# Reshaping a minibinder against an ArdA-like antirestriction protein

A tryptophan set in a loop is the landmark of this site on the target, an ArdA-like antirestriction protein. Around it, helices and loops present a largely nonpolar surface with a few charged side chains. The binder is a 78-residue miniprotein. All structures and binding effects described here are computed, and none is measured.

Target sequence: MTHIENDRDVLDVRDLIERYEALRSELDDLTDLLGELRGSGGDHQWEGDWFPVTLIRDSYFQDYAQEMAEDIGAISGDASWPKNHIDWESAAQELQIDYSSVEFDGTTYWYR

Starting binder sequence: GSYILKKYKTKDGDYFLLVRDKKDENGKITATLYIKLKVDDRYVFFVFKFYNLSEEELEKLFEWLKERGATDIEIEED

Structure prediction before any mutation:
Amino acid sequence: MTHIENDRDVLDVRDLIERYEALRSELDDLTDLLGELRGSGGDHQWEGDWFPVTLIRDSYFQDYAQEMAEDIGAISGDASWPKNHIDWESAAQELQIDYSSVEFDGTTYWYR
Amino acid sequence: GSYILKKYKTKDGDYFLLVRDKKDENGKITATLYIKLKVDDRYVFFVFKFYNLSEEELEKLFEWLKERGATDIEIEED
Repeated sequence: MTHIENDRDVLDVRDLIERYEALRSELDDLTDLLGELRGSGGDHQWEGDWFPVTLIRDSYFQDYAQEMAEDIGAISGDASWPKNHIDWESAAQELQIDYSSVEFDGTTYWYR
Repeated sequence: GSYILKKYKTKDGDYFLLVRDKKDENGKITATLYIKLKVDDRYVFFVFKFYNLSEEELEKLFEWLKERGATDIEIEED
């Protein structure tokens, strides 16, 4: 992340231009992402629209499914049985049906 | 083939539906547990599949569901 610092007596305009272009690129990427999320539902309101709060990376979704199942009490987190007999790939795929996807910086994320 | 359908409901309104397939050629059972949990104002649904269960393992799963406080248990058979 580029910082703008006002503590130098002499500034190099080429450094300022580089910082500007980096910030503009980040803003463009976020604008695209937020535009796709805007109005999709969820628990956070911004600029009059509803947004999801959490995006889950596709490669993590299976772990997320197990963590959420344990956190909300669908399965005990302390006992190995029946947890270690569950087909978690299948369970994650079933949970994922209720989720939507978005692409950000070359990565698929899931939200609801 | 017939499916035996078992249904469990807790006092808090959570819902568990256990469905089993007929035994395979090796006497093993596939079971599917459908779970509906109310978290705040929303529902979360899980579907857990259990492969290659013995009758004893299926009974352990029934006992596990009872330990979770399934007090309004309905057993439906077709």

In the starting model, the binder's fourth strand runs along the site, laying Phe46 and Phe48 against nonpolar residues and making a backbone hydrogen bond to target Asp87. Its third strand covers target Ile72 and Ala74, while its first helix meets the loop tryptophan, Trp81. Each round changes binder residues in the incumbent, the best design so far.

## Round 1

Histidine in place of Val47, isoleucine in place of Lys49 and methionine in place of Lys60 come out behind in the prediction. All three keep their target partners: Glu94, the Asp87 backbone and Trp81, respectively. The contacts leave the loss unexplained, though removing two positive charges may suit this acidic target poorly.

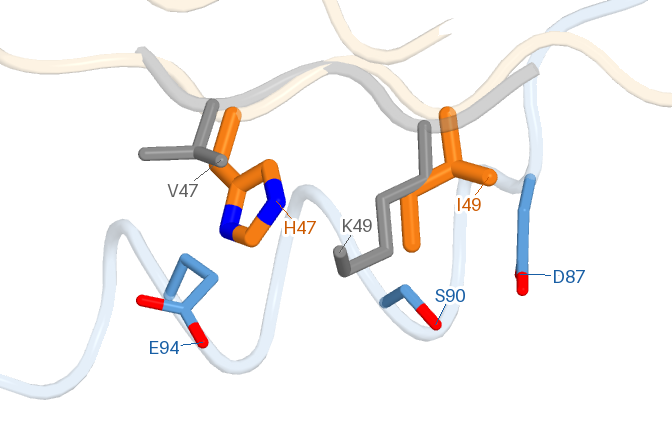
Isoleucine in place of Lys49 and histidine in place of Val47 near target Asp87 and Glu94, with old side chains gray, new ones orange and target residues blue. Each close-up shows one of several predicted models, with close polar atoms joined by dashes; the text counts only contacts that most of the models share.

## Round 2

Phenylalanine in place of Leu37 and glutamine in place of Arg42 are predicted to be harmless, and the incumbent stays. The ring keeps target Ile72 and trades Ala74 for Gly73. Glutamine removes a positive charge beside target Arg112 but loses most of that contact, so the effects may cancel.

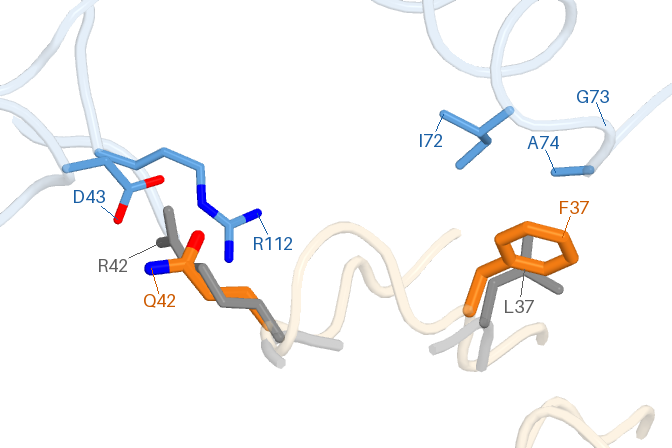
Phenylalanine in place of Leu37 and glutamine in place of Arg42, with target Ile72, Gly73 and Arg112.

## Round 3

Tyrosine in place of Leu37, serine in place of Lys49 and valine in place of Leu61 are together expected to hurt. Tyrosine adds a hydrogen bond to the target's Ile72 backbone, serine keeps the backbone bond to Asp87, and valine still meets Trp81. With no partner lost, the cost may lie in the shorter side chains or missing charge.

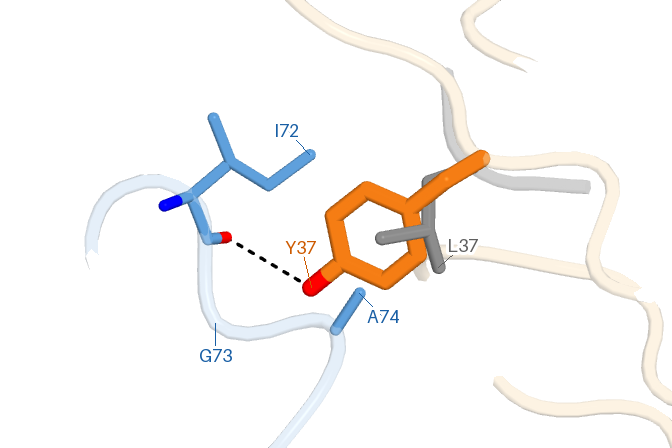
Tyrosine in place of Leu37, beside target Ile72, Gly73 and Ala74.

## Round 4

With asparagine in place of Leu37 and leucine in place of Phe50, the prediction is about level. Asparagine retains target Ile72 and Ala74, while leucine keeps His85 and Ile86 but loses Pro82. Elsewhere, binder Arg42 gains a salt bridge to target Asp43 and binder Arg68 a hydrogen bond to the Ala74 backbone, perhaps compensating.

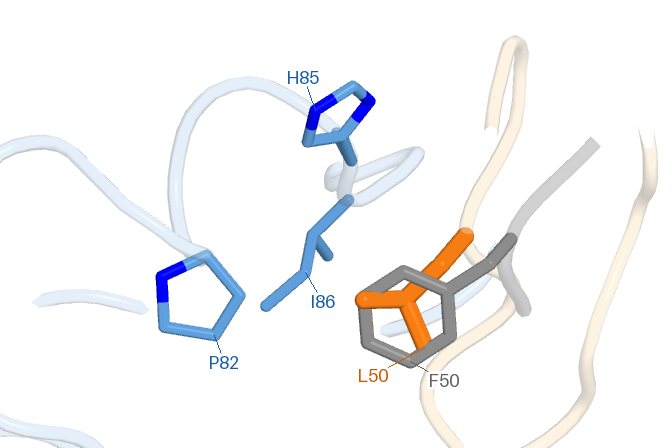
Leucine in place of Phe50, with target Pro82, His85 and Ile86.

## Round 5

Isoleucine in place of Phe50 and lysine in place of Tyr51 come out ahead in the prediction, and both enter the incumbent. Isoleucine touches only target His85, giving up Pro82 and Ile86. In the adjoining loop, where tyrosine simply rests against target Asp87, lysine adds a salt bridge to it and backbone hydrogen bonds with His85. These links plausibly secure the end of the strand, but neither change is tested alone.

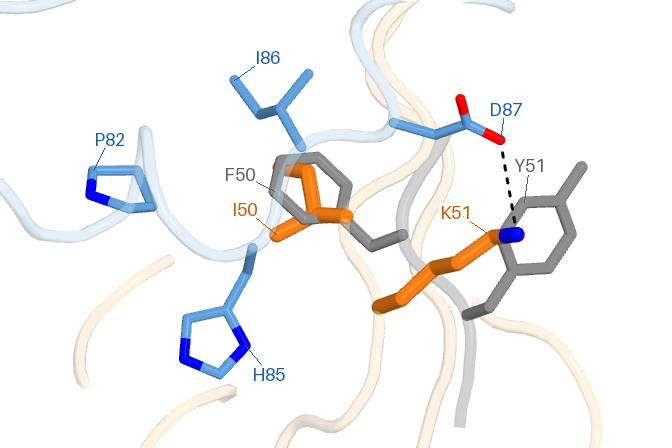
Lysine in place of Tyr51 and isoleucine in place of Phe50, near target His85 and Asp87.

## Round 6

Aspartate in place of Glu57, arginine in place of Lys60 and lysine in place of Arg68 make no appreciable predicted difference. Each helix position keeps its charge and role: 57 grazes target Trp81 and His85, 60 lies against Trp81, and 68 hydrogen-bonds to the Gly73 backbone.

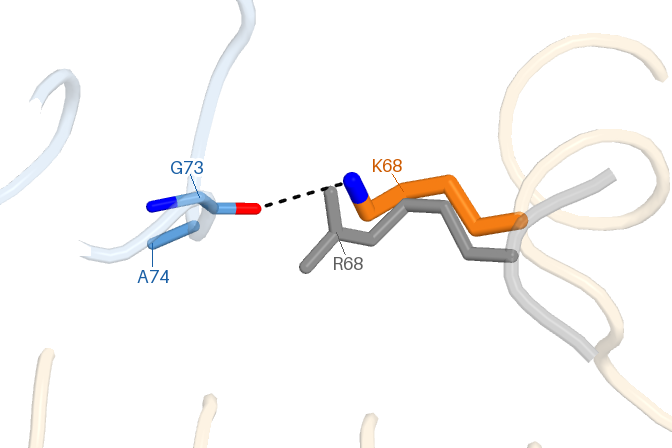
Lysine in place of Arg68, beside target Gly73 and Ala74.

## Round 7

Arginine in place of Lys60 and lysine in place of Arg68, now with Glu57 retained, are predicted to be harmless. The contacts with target Trp81 and Gly73 persist, suggesting that either long, basic side chain can serve at these positions.

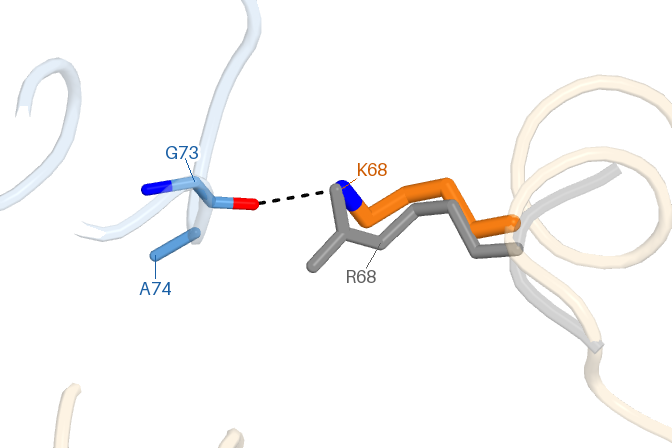
Target Gly73 and Ala74, with lysine in place of binder Arg68.

## Round 8

Aspartate in place of Glu57 and arginine in place of Lys60 finish level in the prediction, so neither is kept. Position 57 remains at the fringe of target Trp81 and His85, and arginine leans on the Trp81 ring as lysine does.

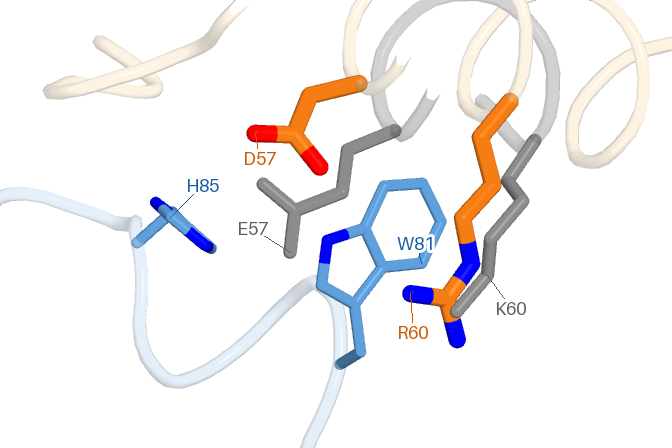
Aspartate in place of Glu57 and arginine in place of Lys60, near target Trp81 and His85.

## Round 9

Tyrosine in place of Val47 and valine in place of Leu61 are predicted to be very harmful. The original residues touch target Glu94 and Trp81, respectively, but the variant cannot be placed reliably. Crowding at 47 or thinner packing at 61 could be responsible, consistent with rounds 1 and 3.

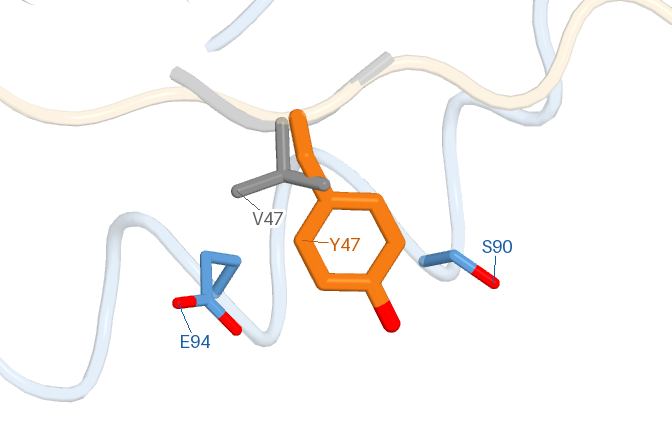
Tyrosine in place of Val47, with target Ser90 and Glu94.

## Round 10

Alanine in place of Ile50 and arginine in place of Glu57 fall far behind in the prediction. No dependable bound arrangement emerges, so explanations are tentative. Alanine may be too small to cover target His85 as isoleucine does, and arginine reverses a charge near Trp81 and His85.

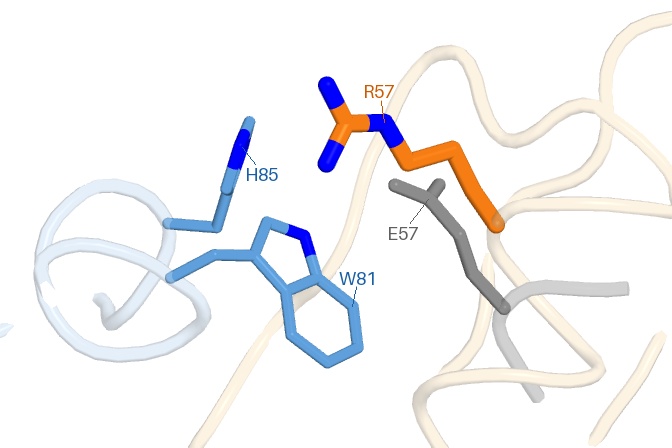
Arginine in place of Glu57, with target Trp81 and His85.

## Round 11

Aspartate in place of Glu57, arginine in place of Lys60 and leucine in place of Asp72 are predicted to be helpful, and all three join the incumbent. The first two preserve their contacts and are neutral in round 8, which points to leucine as the difference. Yet binder position 72, on the fifth strand, has no lasting target contact before or after. An effect on the binder's own fold is possible, since leucine generally suits strands better than aspartate.

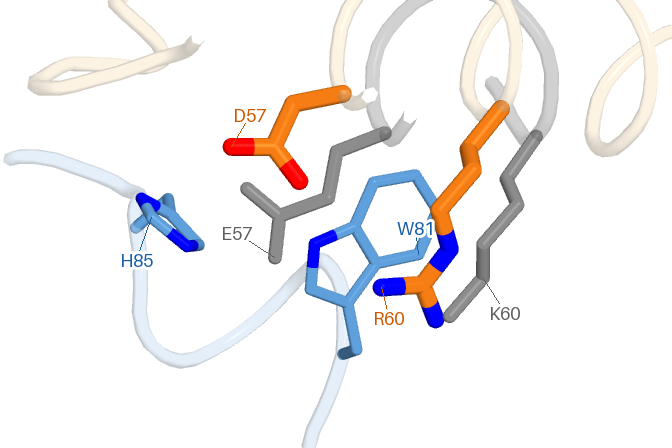
Target Trp81 and His85, with aspartate in place of binder Glu57 and arginine in place of Lys60.

## Round 12

Alanine in place of Lys51, asparagine in place of Asp57 and alanine in place of Arg60 are expected to hurt. Both new helix residues touch target Trp81, but Ala51 loses the salt bridge to Asp87 and the backbone bonds with His85. Release of this loop is a plausible cause, although the changes are not separated.

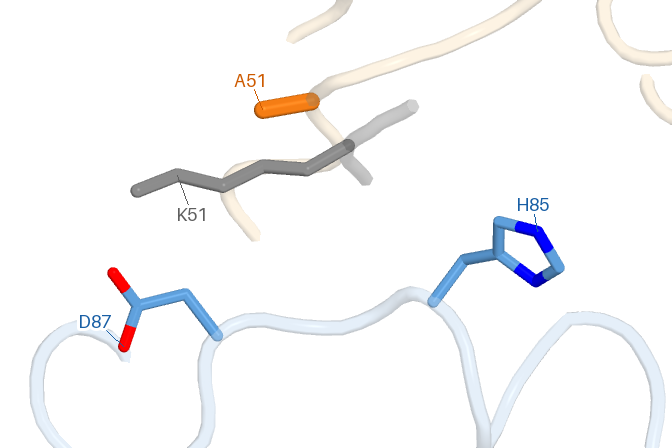
Alanine in place of Lys51, near target His85 and Asp87.

## Round 13

Glutamine in place of Arg42, methionine in place of Phe46 and arginine in place of Phe48 come out far behind in the prediction, with no trustworthy model of the complex. In the incumbent, Phe48 sits among target Ile86, Trp88 and Ala91. Putting a charge into that nonpolar patch seems the likeliest problem, as the other changes are chemically milder.

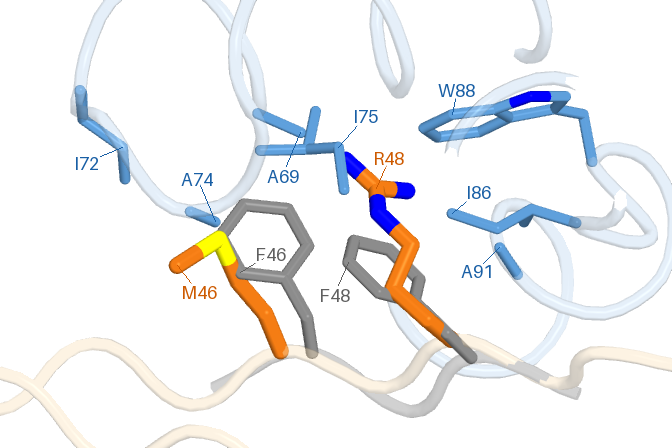
Arginine in place of Phe48 and methionine in place of Phe46, overlaid on the incumbent's pose near target Ile72, Ile86 and Trp88.

## Round 14

Isoleucine in place of Phe48 and tyrosine in place of Arg60 are predicted to be harmful. Tyrosine keeps target Trp81, reaches Ser80 and hydrogen-bonds to Asp78, while isoleucine holds Ile86 but loses Trp88 and Ala91. Binder Arg42 gains a bond to the target's Arg112 backbone, and binder Arg68 loses one to Ala74. The new polar contacts apparently cannot replace the ring's packing.

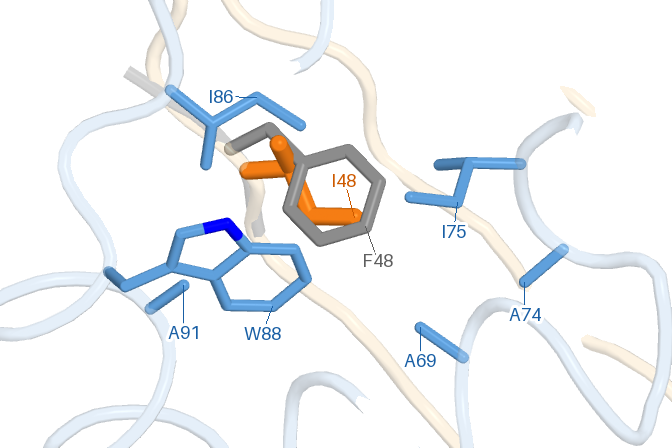
Isoleucine in place of Phe48, with target Ile86, Trp88 and Ala91.

## Round 15

With valine in place of Ile50, aspartate in place of Leu61 and asparagine in place of Arg68, the design drops far behind in the prediction, and its placement is uncertain. Aspartate would bring a negative charge where leucine meets target Trp81. The other two shortened side chains might struggle to reach target His85 and the Gly73 and Ala74 backbone. Any of these could contribute.

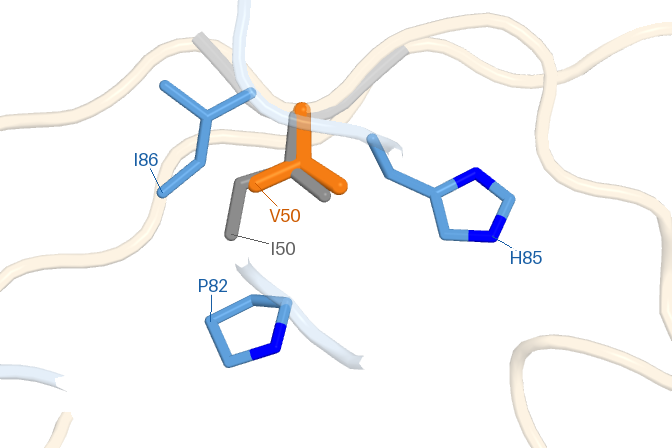
Valine in place of Ile50, with target Pro82, His85 and Ile86.

## Round 16

Glutamine in place of Phe46 and leucine in place of Phe48 are expected to hurt badly. Glutamine hydrogen-bonds to the backbone of target Ala65 and Ala69 but gives up Ile72, Ala74 and Leu95. Leucine retains only Ile86, and binder Leu37 and Arg68 also lose target Ala74. Removing both rings appears to strip much of the interface's hydrophobic center.

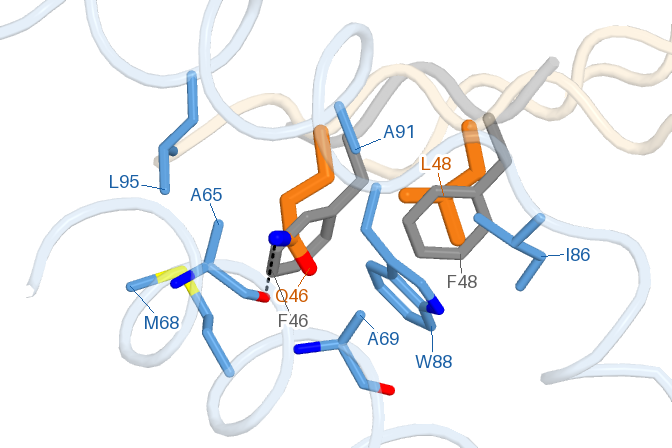
Glutamine in place of Phe46 and leucine in place of Phe48, with target Ala65, Ala69, Ile86 and Trp88.

## Round 17

Asparagine in place of Leu37 and methionine in place of Phe48 come out behind in the prediction. Methionine keeps target Ile86 and Trp88 and exchanges Ala91 for Ile75, while binder Tyr43 gains a backbone bond to target Arg112. Asparagine retains its partners and is tolerated in round 4, so suspicion falls on the flexible methionine standing in for a flat ring.

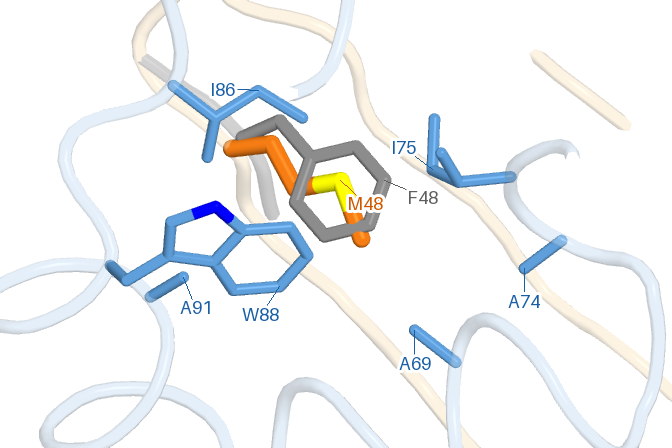
Methionine in place of Phe48, among target Ile75, Ile86, Trp88 and Ala91.

## Round 18

Glutamine in place of Arg42, alanine in place of Val47 and methionine in place of Ile50 are predicted to be harmless. Glutamine removes the like charge near target Arg112, alanine still touches Glu94, and methionine extends from His85 to Pro82 and Ile86. Binder Asn52 and Asp57 gain hydrogen bonds to target His85 and Trp81, respectively, yet the added contacts bring no net advantage.

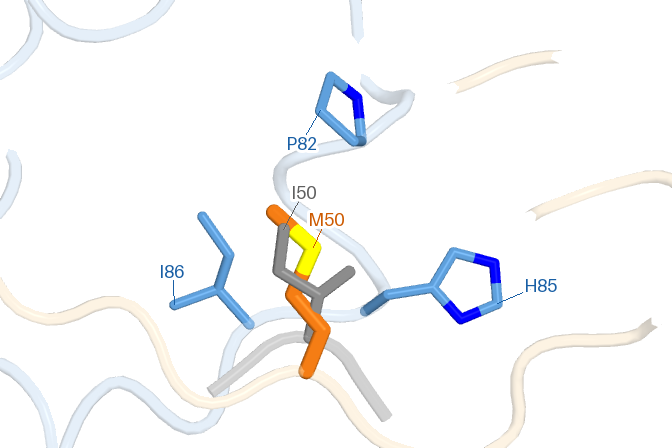
Methionine in place of Ile50, beside target Pro82, His85 and Ile86.

## Round 19

Methionine in place of Ile35, methionine in place of Phe46 and valine in place of Lys51 leave the prediction about even, and the incumbent stands. Met35 keeps target Ala74. Met46 holds target Met68, Ala69 and Ile72 but loses Ala74 and Leu95, while binder Phe48 trades Ala91 for Ala69 and Ile75. Valine preserves the backbone bonds with target His85 without the Asp87 salt bridge, suggesting that those bonds may matter more than the charge.

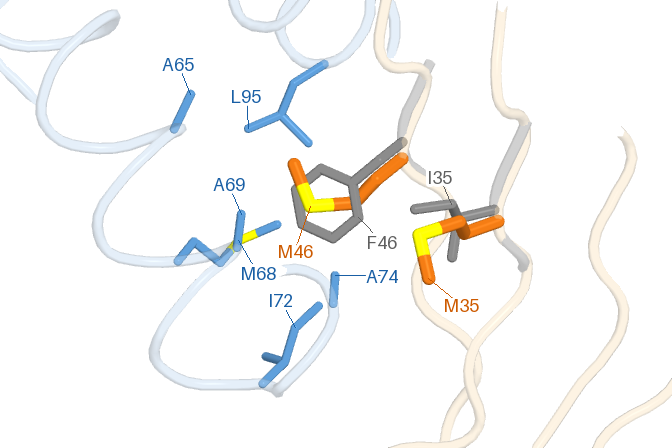
Methionine in place of both Phe46 and Ile35, with target Met68, Ile72, Ala74 and Leu95.

## The final design

The best design is the round 11 incumbent, carrying Ile50, Lys51, Asp57, Arg60 and Leu72. It comes out far ahead of the start in the prediction, with a confidently modelled interface.

Final binder sequence: GSYILKKYKTKDGDYFLLVRDKKDENGKITATLYIKLKVDDRYVFFVFKIKNLSEEDLERLFEWLKERGATLIEIEED

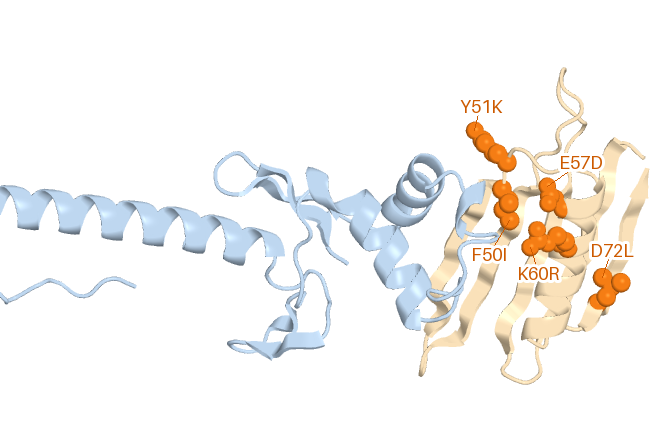
The final complex, with the target pale blue, the binder pale orange and side chains that differ from the start as orange spheres.

## What this target wants

The predictions favor a strand with large hydrophobic side chains at binder positions 46 and 48. Phe46 spans target Met68, Ala69, Ile72, Ala74 and Leu95, and methionine is tolerated there in one combination. Phe48, against target Ile86, Trp88 and Ala91, looks stricter: every variant replacing it falls behind, though always alongside other changes.

They also favor backbone hydrogen bonds from binder positions 49 and 51 to target Asp87 and His85. Lysine suits both positions, with valine tolerated at 51, and a sizeable nonpolar residue such as isoleucine or methionine fits between them. On the binder's helix, Leu61, Trp64 and a long basic residue at 60 gather around target Trp81, while arginine or lysine at 68 reaches the Gly73 backbone. Binder positions 37 and 42 appear more permissive, and leucine is favored at 72 despite lacking a steady contact.

The predictions disfavor combinations that put polar or charged residues at 46, 48 or 61, bulky rings at 47, or shorter side chains than isoleucine at 50 and leucine at 61. In these models, extra hydrogen bonds do not make up for lost hydrophobic packing at the center of the site.